# Side-chain swaps in a minibinder against a Ramlibacter HutD family protein

## The starting design

The target is a HutD family protein from Ramlibacter, possibly a single domain of it, and the binder is a 69-residue miniprotein. All structures and changes in binding described here come from computation, not measurement.

Target sequence: MNWQLVDLDAIVPQPWRNGRGMTRELLALPDAESWRIRMSVADITAACNFSRFDGVERWFAVVDGGGVVLHTQGKERLLTRADPPLNFDGASPVHCTLFVDSTRDFNLMAPPGRAQMWRVRGRRSFSASEGQLLAVYCHRELAQLETAGQRFEVPPRHLAWVQLDQAVAGTLVSDHALWMEVSP

Starting binder sequence: RRRFSRRELAIIALLYRHFAARGMPFSTMIEFRGHTYTLRELRRFAREYRRRNRNNDDDFDFDDDLFER

Predicted complex (target, then binder):
Amino acid sequence: MNWQLVDLDAIVPQPWRNGRGMTRELLALPDAESWRIRMSVADITAACNFSRFDGVERWFAVVDGGGVVLHTQGKERLLTRADPPLNFDGASPVHCTLFVDSTRDFNLMAPPGRAQMWRVRGRRSFSASEGQLLAVYCHRELAQLETAGQRFEVPPRHLAWVQLDQAVAGTLVSDHALWMEVSP
Amino acid sequence: RRRFSRRELAIIALLYRHFAARGMPFSTMIEFRGHTYTLRELRRFAREYRRRNRNNDDDFDFDDDLFER
Repeated sequence: MNWQLVDLDAIVPQPWRNGRGMTRELLALPDAESWRIRMSVADITAACNFSRFDGVERWFAVVDGGGVVLHTQGKERLLTRADPPLNFDGASPVHCTLFVDSTRDFNLMAPPGRAQMWRVRGRRSFSASEGQLLAVYCHRELAQLETAGQRFEVPPRHLAWVQLDQAVAGTLVSDHALWMEVSP
Repeated sequence: RRRFSRRELAIIALLYRHFAARGMPFSTMIEFRGHTYTLRELRRFAREYRRRNRNNDDDFDFDDDLFER
């Protein structure tokens, strides 16, 4: 089992055409052009509409900065680093305004019904099956993973991920991390 | 009628300011902490916060508490 580690700071940010933000792509499977699973960090610096993606389920979590107010489904929703990740249909229209200042947000896109994302503060035990993708992202904090008799660290501003070829169990410990599971 | 903690009222006051600055109608629906409120209701809560705190200080450092850890 071979966890991959991706350093956010090593990725050149791609400015949006509208000038309202930038994106760093951490992971795109099977590749950047034809991804079915995508993980990215966006910097949002001005009010904007989210890009729409047919056939995609999206998870969104604030990881740094002042947070956002999202307009979707007839409601305004405050999301800060203190709020749970938001799950929505990638094809739904979403308008975003900044709550306090610019914000940095983690995004997970996957086929519908396959992805889950949680904030972990403290300790989380997990068990997962062959074929699942596991991931953890830390922005300000670090995380410790213990699995298969091994322990390793996920530094701040890093994604750790693995595509499982066997069942595993383990424990994640962090003051604040995003934990993700994607089913095959 | 829901009771808010002091921290929650501070966030509500900022939310009210956010929408008021943008000229949003009082009928605007805002979800906060799993519940939905109108902007009119947020204004009432923000005024209640101001009333409760006028002798102590209105300059609470909200930034210290907005982003847990």

Binder helix 1 lays L14, L15, H18 and F19 across a hydrophobic patch formed by the target's V69, L78 and F99, and H18 also hydrogen-bonds to target T97. Binder strand 1 runs beside a target strand, with M29 and E31 making backbone hydrogen bonds to target E76. E31 also forms a salt bridge with target R77, and binder F32 rests against target L78. In the binder's C-terminal tail, L66 and F67 reach target F99 and T80, respectively.

Each variant is made from the best design so far and compared with it. Swaps always refer to binder residues.

## The helices and the strand pairing

Relative to the starting design, L15Q with R22K makes the predicted interaction much weaker. Both swaps lie in helix 1, where L15 covers target L78 and F99 and R22 only grazes target T97 and L98. The variant has no reliable bound arrangement. A polar amide on the hydrophobic patch is the likelier cause, though the swaps are not tested separately.

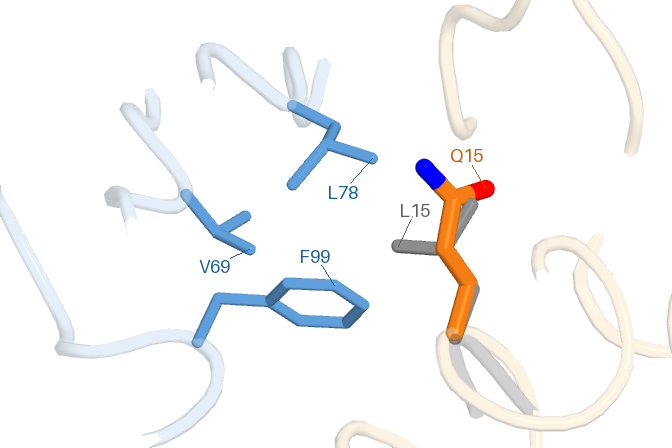
L15Q, overlaid on the earlier pose near target V69, L78 and F99, with the old side chain gray, the new one orange and target residues blue. Only one of the repeated predictions is pictured each time, with dashes for its possible hydrogen bonds; the text counts only contacts that most of the models share.

Judged against the starting design, R52L confers essentially no change in predicted binding. Position 52, in helix 2, makes no lasting contact with the target as either arginine or leucine, which probably explains the indifference.

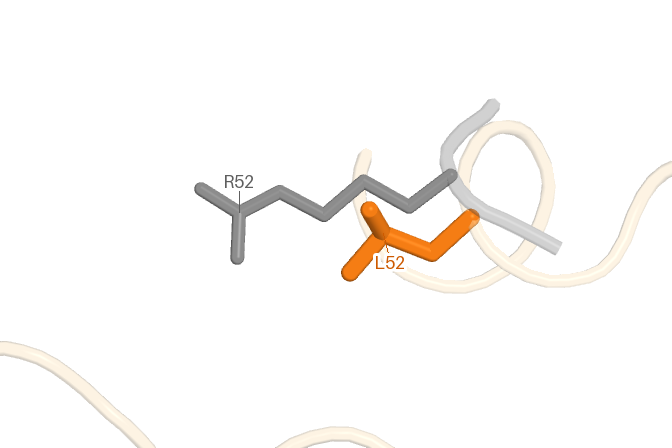
R52L, with no target residue near enough to be drawn.

Owing to E31K, the modelled complex weakens sharply. The glutamate in strand 1 pairs with the backbone of target E76 and bridges to target R77, whereas the lysine variant cannot be placed with confidence. The swap puts a positive charge near target K75 and R77, so repulsion is a plausible explanation.

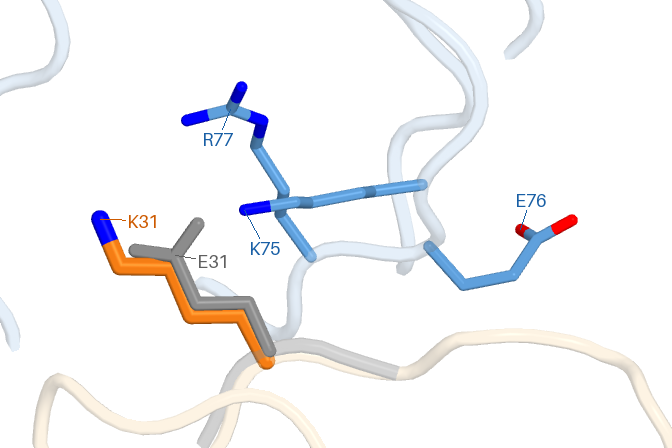
E31K, overlaid on the earlier pose beside target K75, E76 and R77.

Put simply, L14F with E68I is predicted to make the binder stick far less tightly. L14, in helix 1, lies against target F99, while E68, in the tail, brushes target R81, A82 and H176. No dependable pose emerges for the variant. The larger ring may crowd F99, but a contribution from the isoleucine cannot be excluded.

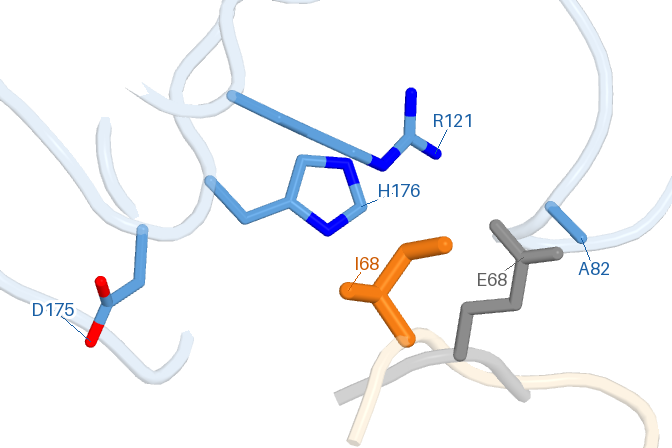
E68I, with target A82, R121, D175 and H176.

## Strand 1 and the loops

For the M24L and I30V variant, the interface is predicted to bind about as well as before. Loop residue 24 comes into fuller contact with target E76 as leucine, while the shorter valine in strand 1 draws away from it. Binder R22 gains a salt bridge to E76 and a hydrogen bond to target T97, without evident net benefit.

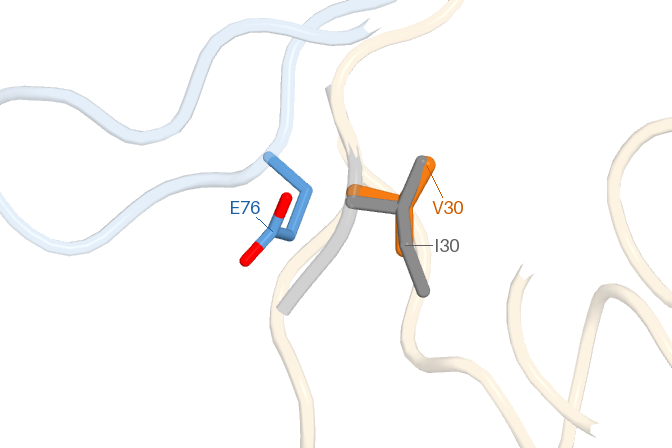
I30V, next to target E76.

Relative to the starting design, I11V with E31P makes the computed interaction far weaker. I11, in helix 1, only skims target L78 and F99, but E31 belongs to the strand pairing, and the variant finds no convincing way to dock. Proline lacks a backbone NH and fits poorly within paired strands, making it the more likely cause.

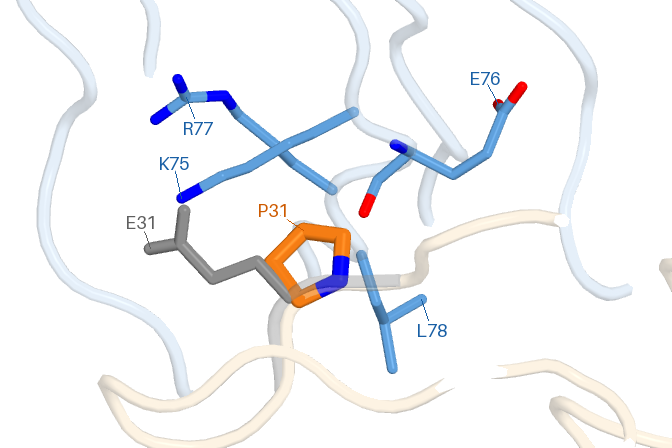
E31P, overlaid on the earlier pose alongside target K75, E76, R77 and L78.

Judged against the starting design, E68M confers no appreciable change in predicted binding. Where the glutamate makes only glancing contacts, methionine leans on target R81 and its backbone hydrogen-bonds to target R140. Binder R33 also gains a salt bridge to target D83. The contacts do not explain why these additions bring no gain.

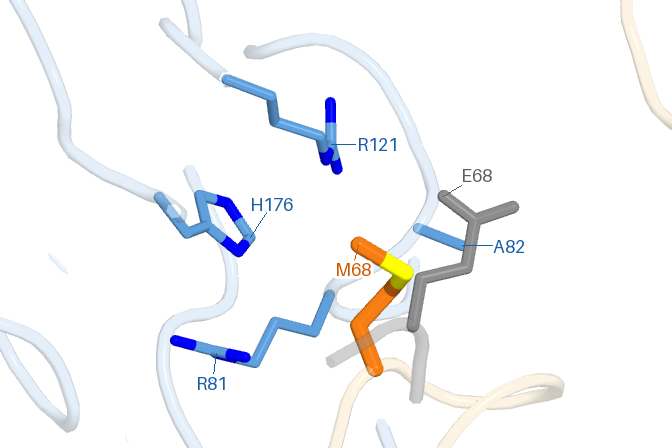
E68M, with target R81, A82, R121 and H176.

Owing to I30V with E31V, the modelled complex strengthens. V30 has less contact with target E76 than isoleucine does. V31 gives up the salt bridge to target R77, but nestles against target K75 and R77 and extends the backbone pairing from E76 to target L78. Elsewhere, binder I11 settles onto target F99 and binder R33 bridges to target D83.

Valine favors strand geometry and can rest against the aliphatic stems of lysine and arginine. Since I30V brings no gain alongside M24L, E31V is the likelier source of the improvement, although it is never tested alone. Both swaps are carried forward.

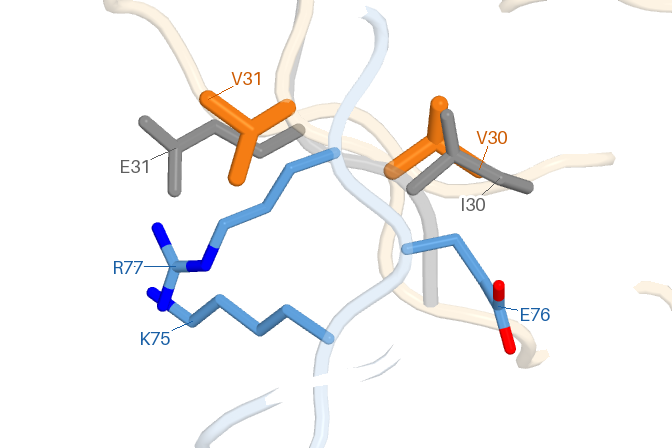
E31V and I30V, beside target K75, E76 and R77.

## The hydrophobic patch around target F99

Put simply, L15R with F19I is predicted to make the binder stick much less tightly than the best design so far. These helix 1 residues cover target L78 and F99, and target V69 and E76, respectively. After the swaps, the binder's placement is uncertain. Burying arginine's charge is probably costly, and the β-branched isoleucine may also suit the helix poorly.

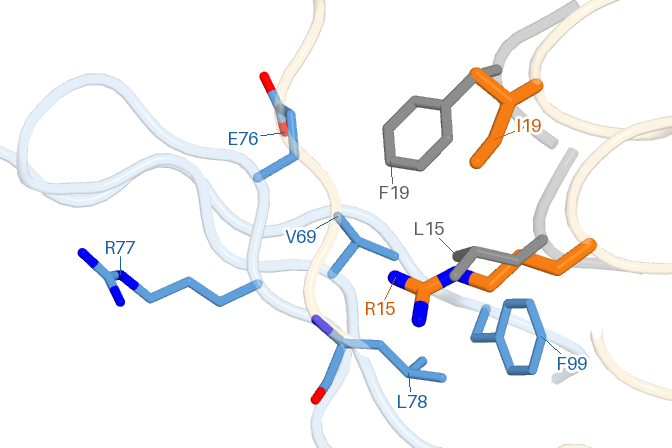
L15R and F19I, overlaid on the earlier pose near target V69, E76, R77, L78 and F99.

For the I11Y and F32M variant, the interface is predicted to bind far worse. Tyrosine reaches target L78 as well as F99, while methionine in strand 1 keeps little of the contact that F32 makes with L78, and the binder shifts. The bulk at position 11, the lost ring at position 32, or both may be responsible.

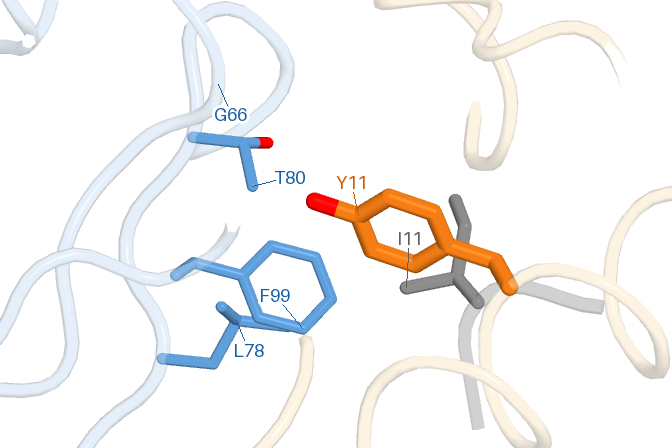
I11Y, with target G66, L78, T80 and F99.

Relative to the best design so far, I11D with H18M makes the predicted interaction neither clearly stronger nor weaker. Both helix 1 positions still meet target F99, but M18 lacks the histidine's contact with target V69 and its hydrogen bond to target T97. The binder changes position and its R33 lies against target D83. This adjustment may help accommodate an aspartate beside the patch.

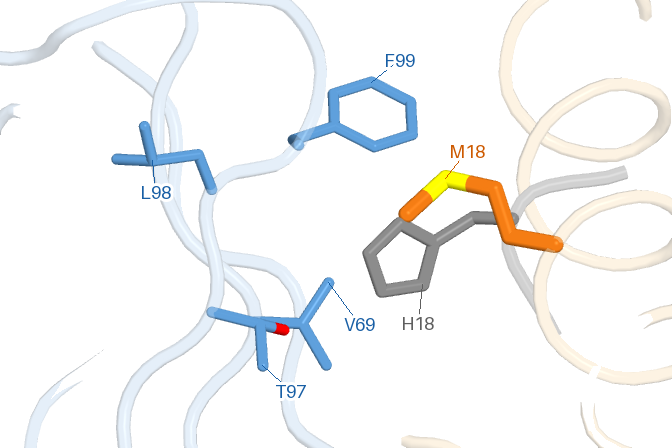
H18M, with target V69, T97, L98 and F99.

## The charged rim

Judged against the best design so far, M24K confers improved predicted binding. Methionine in this loop hardly reaches target E76, whereas lysine forms a salt bridge with it. Leucine here, tried with I30V, adds contact without benefit, which suggests that the complementary charge is what counts. M24K is carried forward.

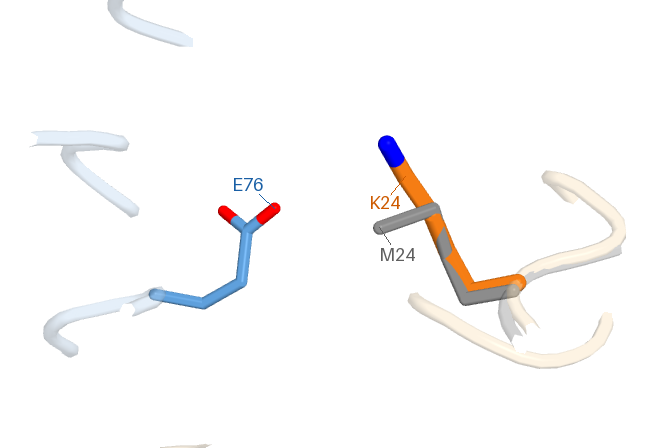
M24K, next to target E76.

With R2P and E68D, the modelled complex stays about as strong as before. Position 2, in the N-terminal loop, makes no persistent target contact with either side chain. In the best design so far, E68 bridges to target R81 and R140 but lies near the like-charged target E141. D68 bridges to target R81 and R121 instead, apparently an even exchange.

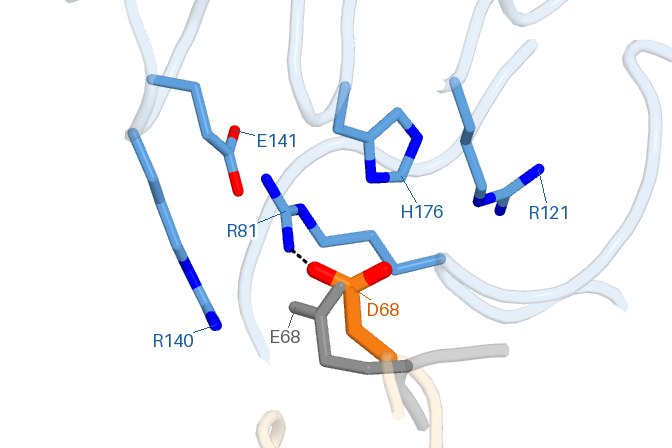
E68D, with target R81, R121, R140, E141 and H176.

Put simply, M29E with E68D is predicted to leave the binder sticking much as before. E29, in strand 1, keeps the backbone hydrogen bond to target E76 and adds contact with target K75. Here D68 holds no stable contact in place of the glutamate's salt bridges. Either the effects offset each other or those bridges contribute little.

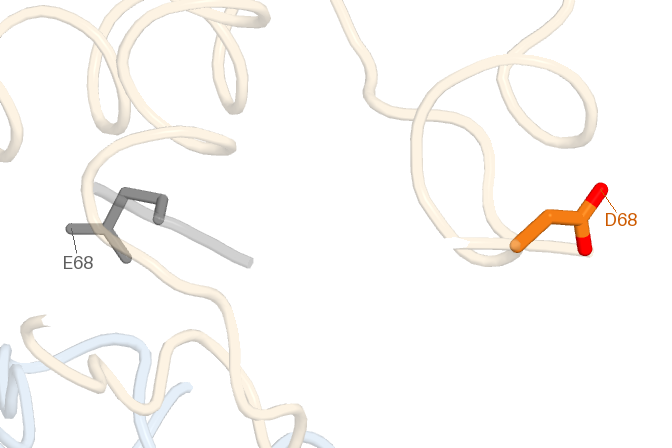
E68D, with the earlier binder overlaid on the new pose and no target residue near enough to be drawn.

## Helix 1 and the tail

For the L14M and L15I variant, the interface is predicted to bind much worse. M14 still meets target F99, and I15 still meets target L78 and F99. However, binder I11 loses contact with F99, H18 loses its hydrogen bond to target T97, and R33 loses its bridge to target D83, while E68 gains one to target R121. Both new residues are hydrophobic, so the loss suggests that exact shape matters, perhaps because a β-branch at position 15 seats the helix differently.

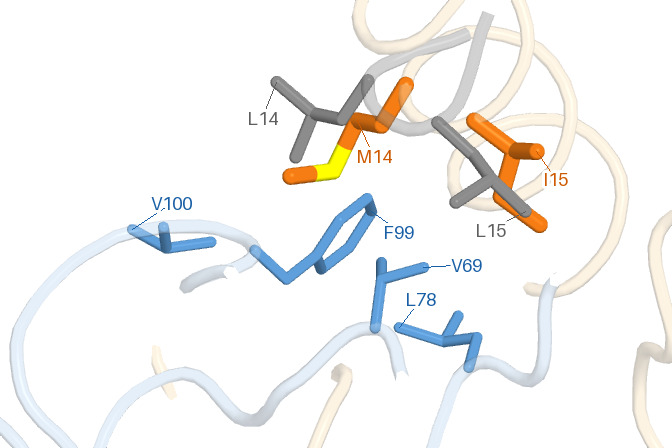
L15I and L14M, with target V69, L78, F99 and V100.

Relative to the best design so far, I11L with F19L makes the predicted interaction stronger. L11 keeps the contact with target F99, while L19 stays against target E76 but no longer reaches target V69. In the tail, binder F67 gains contact with target V100. Leucine favors helices and may allow a closer fit, but the contacts do not establish the cause or which swap matters. Both are carried forward.

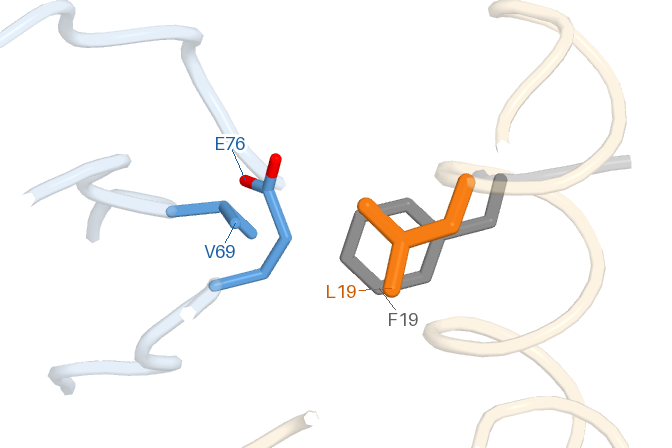
F19L, with target V69 and E76.

Judged against the best design so far, F62V with R69D confers no real change in predicted binding. In the tail, V62 reaches target V100, whereas the phenylalanine has no regular partner. Binder residue 69 just brushes target A82 with either charge. Both positions appear peripheral.

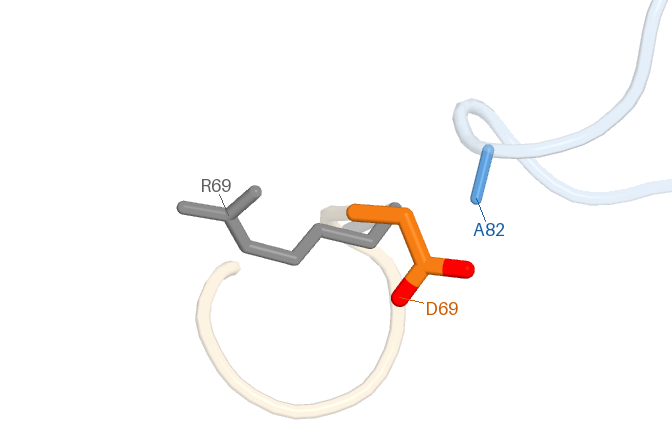
R69D, near target A82.

## The assembled interface

The best design overall carries I11L, F19L, M24K, I30V and E31V. It is predicted to bind far better than the starting design, with a confidently modelled interface.

Final binder sequence: RRRFSRRELALIALLYRHLAARGKPFSTMVVFRGHTYTLRELRRFAREYRRRNRNNDDDFDFDDDLFER

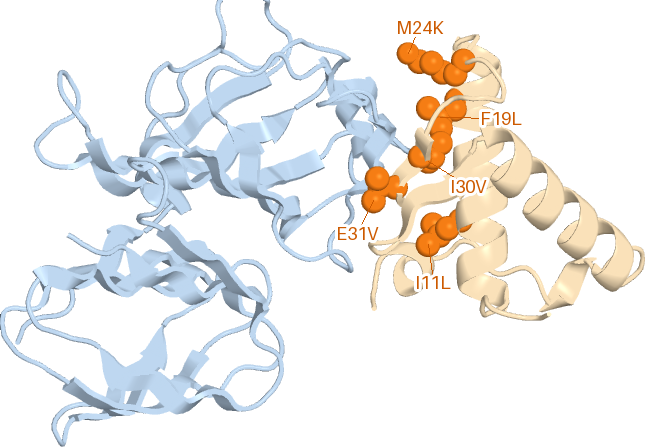
The whole final complex, with the target pale blue, the binder pale orange and side chains that differ from the start as orange spheres.

## What the target wants from a binder

The predictions favor a helix that fits closely over target V69, L78 and F99, with leucines at binder positions 11, 14 and 15, H18 reaching target T97, and L19 beside target E76. Positions 14 and 15 appear the most demanding: every variant altering either has much weaker predicted binding, though each carries two swaps. Polar, charged or β-branched residues at 15 are best avoided, as are aromatic rings at 11 or 14.

Along target K75 to L78, the predictions favor backbone pairing through binder positions 29 and 31, a compact, strand-forming valine at 31, and phenylalanine at 32 over L78. Lysine and proline at 31 are disfavored. A positive charge belongs instead at binder position 24, opposite target E76.

Binder R33 bridges to target D83, and binder F67 anchors the tail against target G66, T80, F99 and V100, although neither is tested by a swap. Binder positions 2, 52, 62, 68 and 69 appear tolerant, and extra contacts at 62 or 68 bring no predicted gain.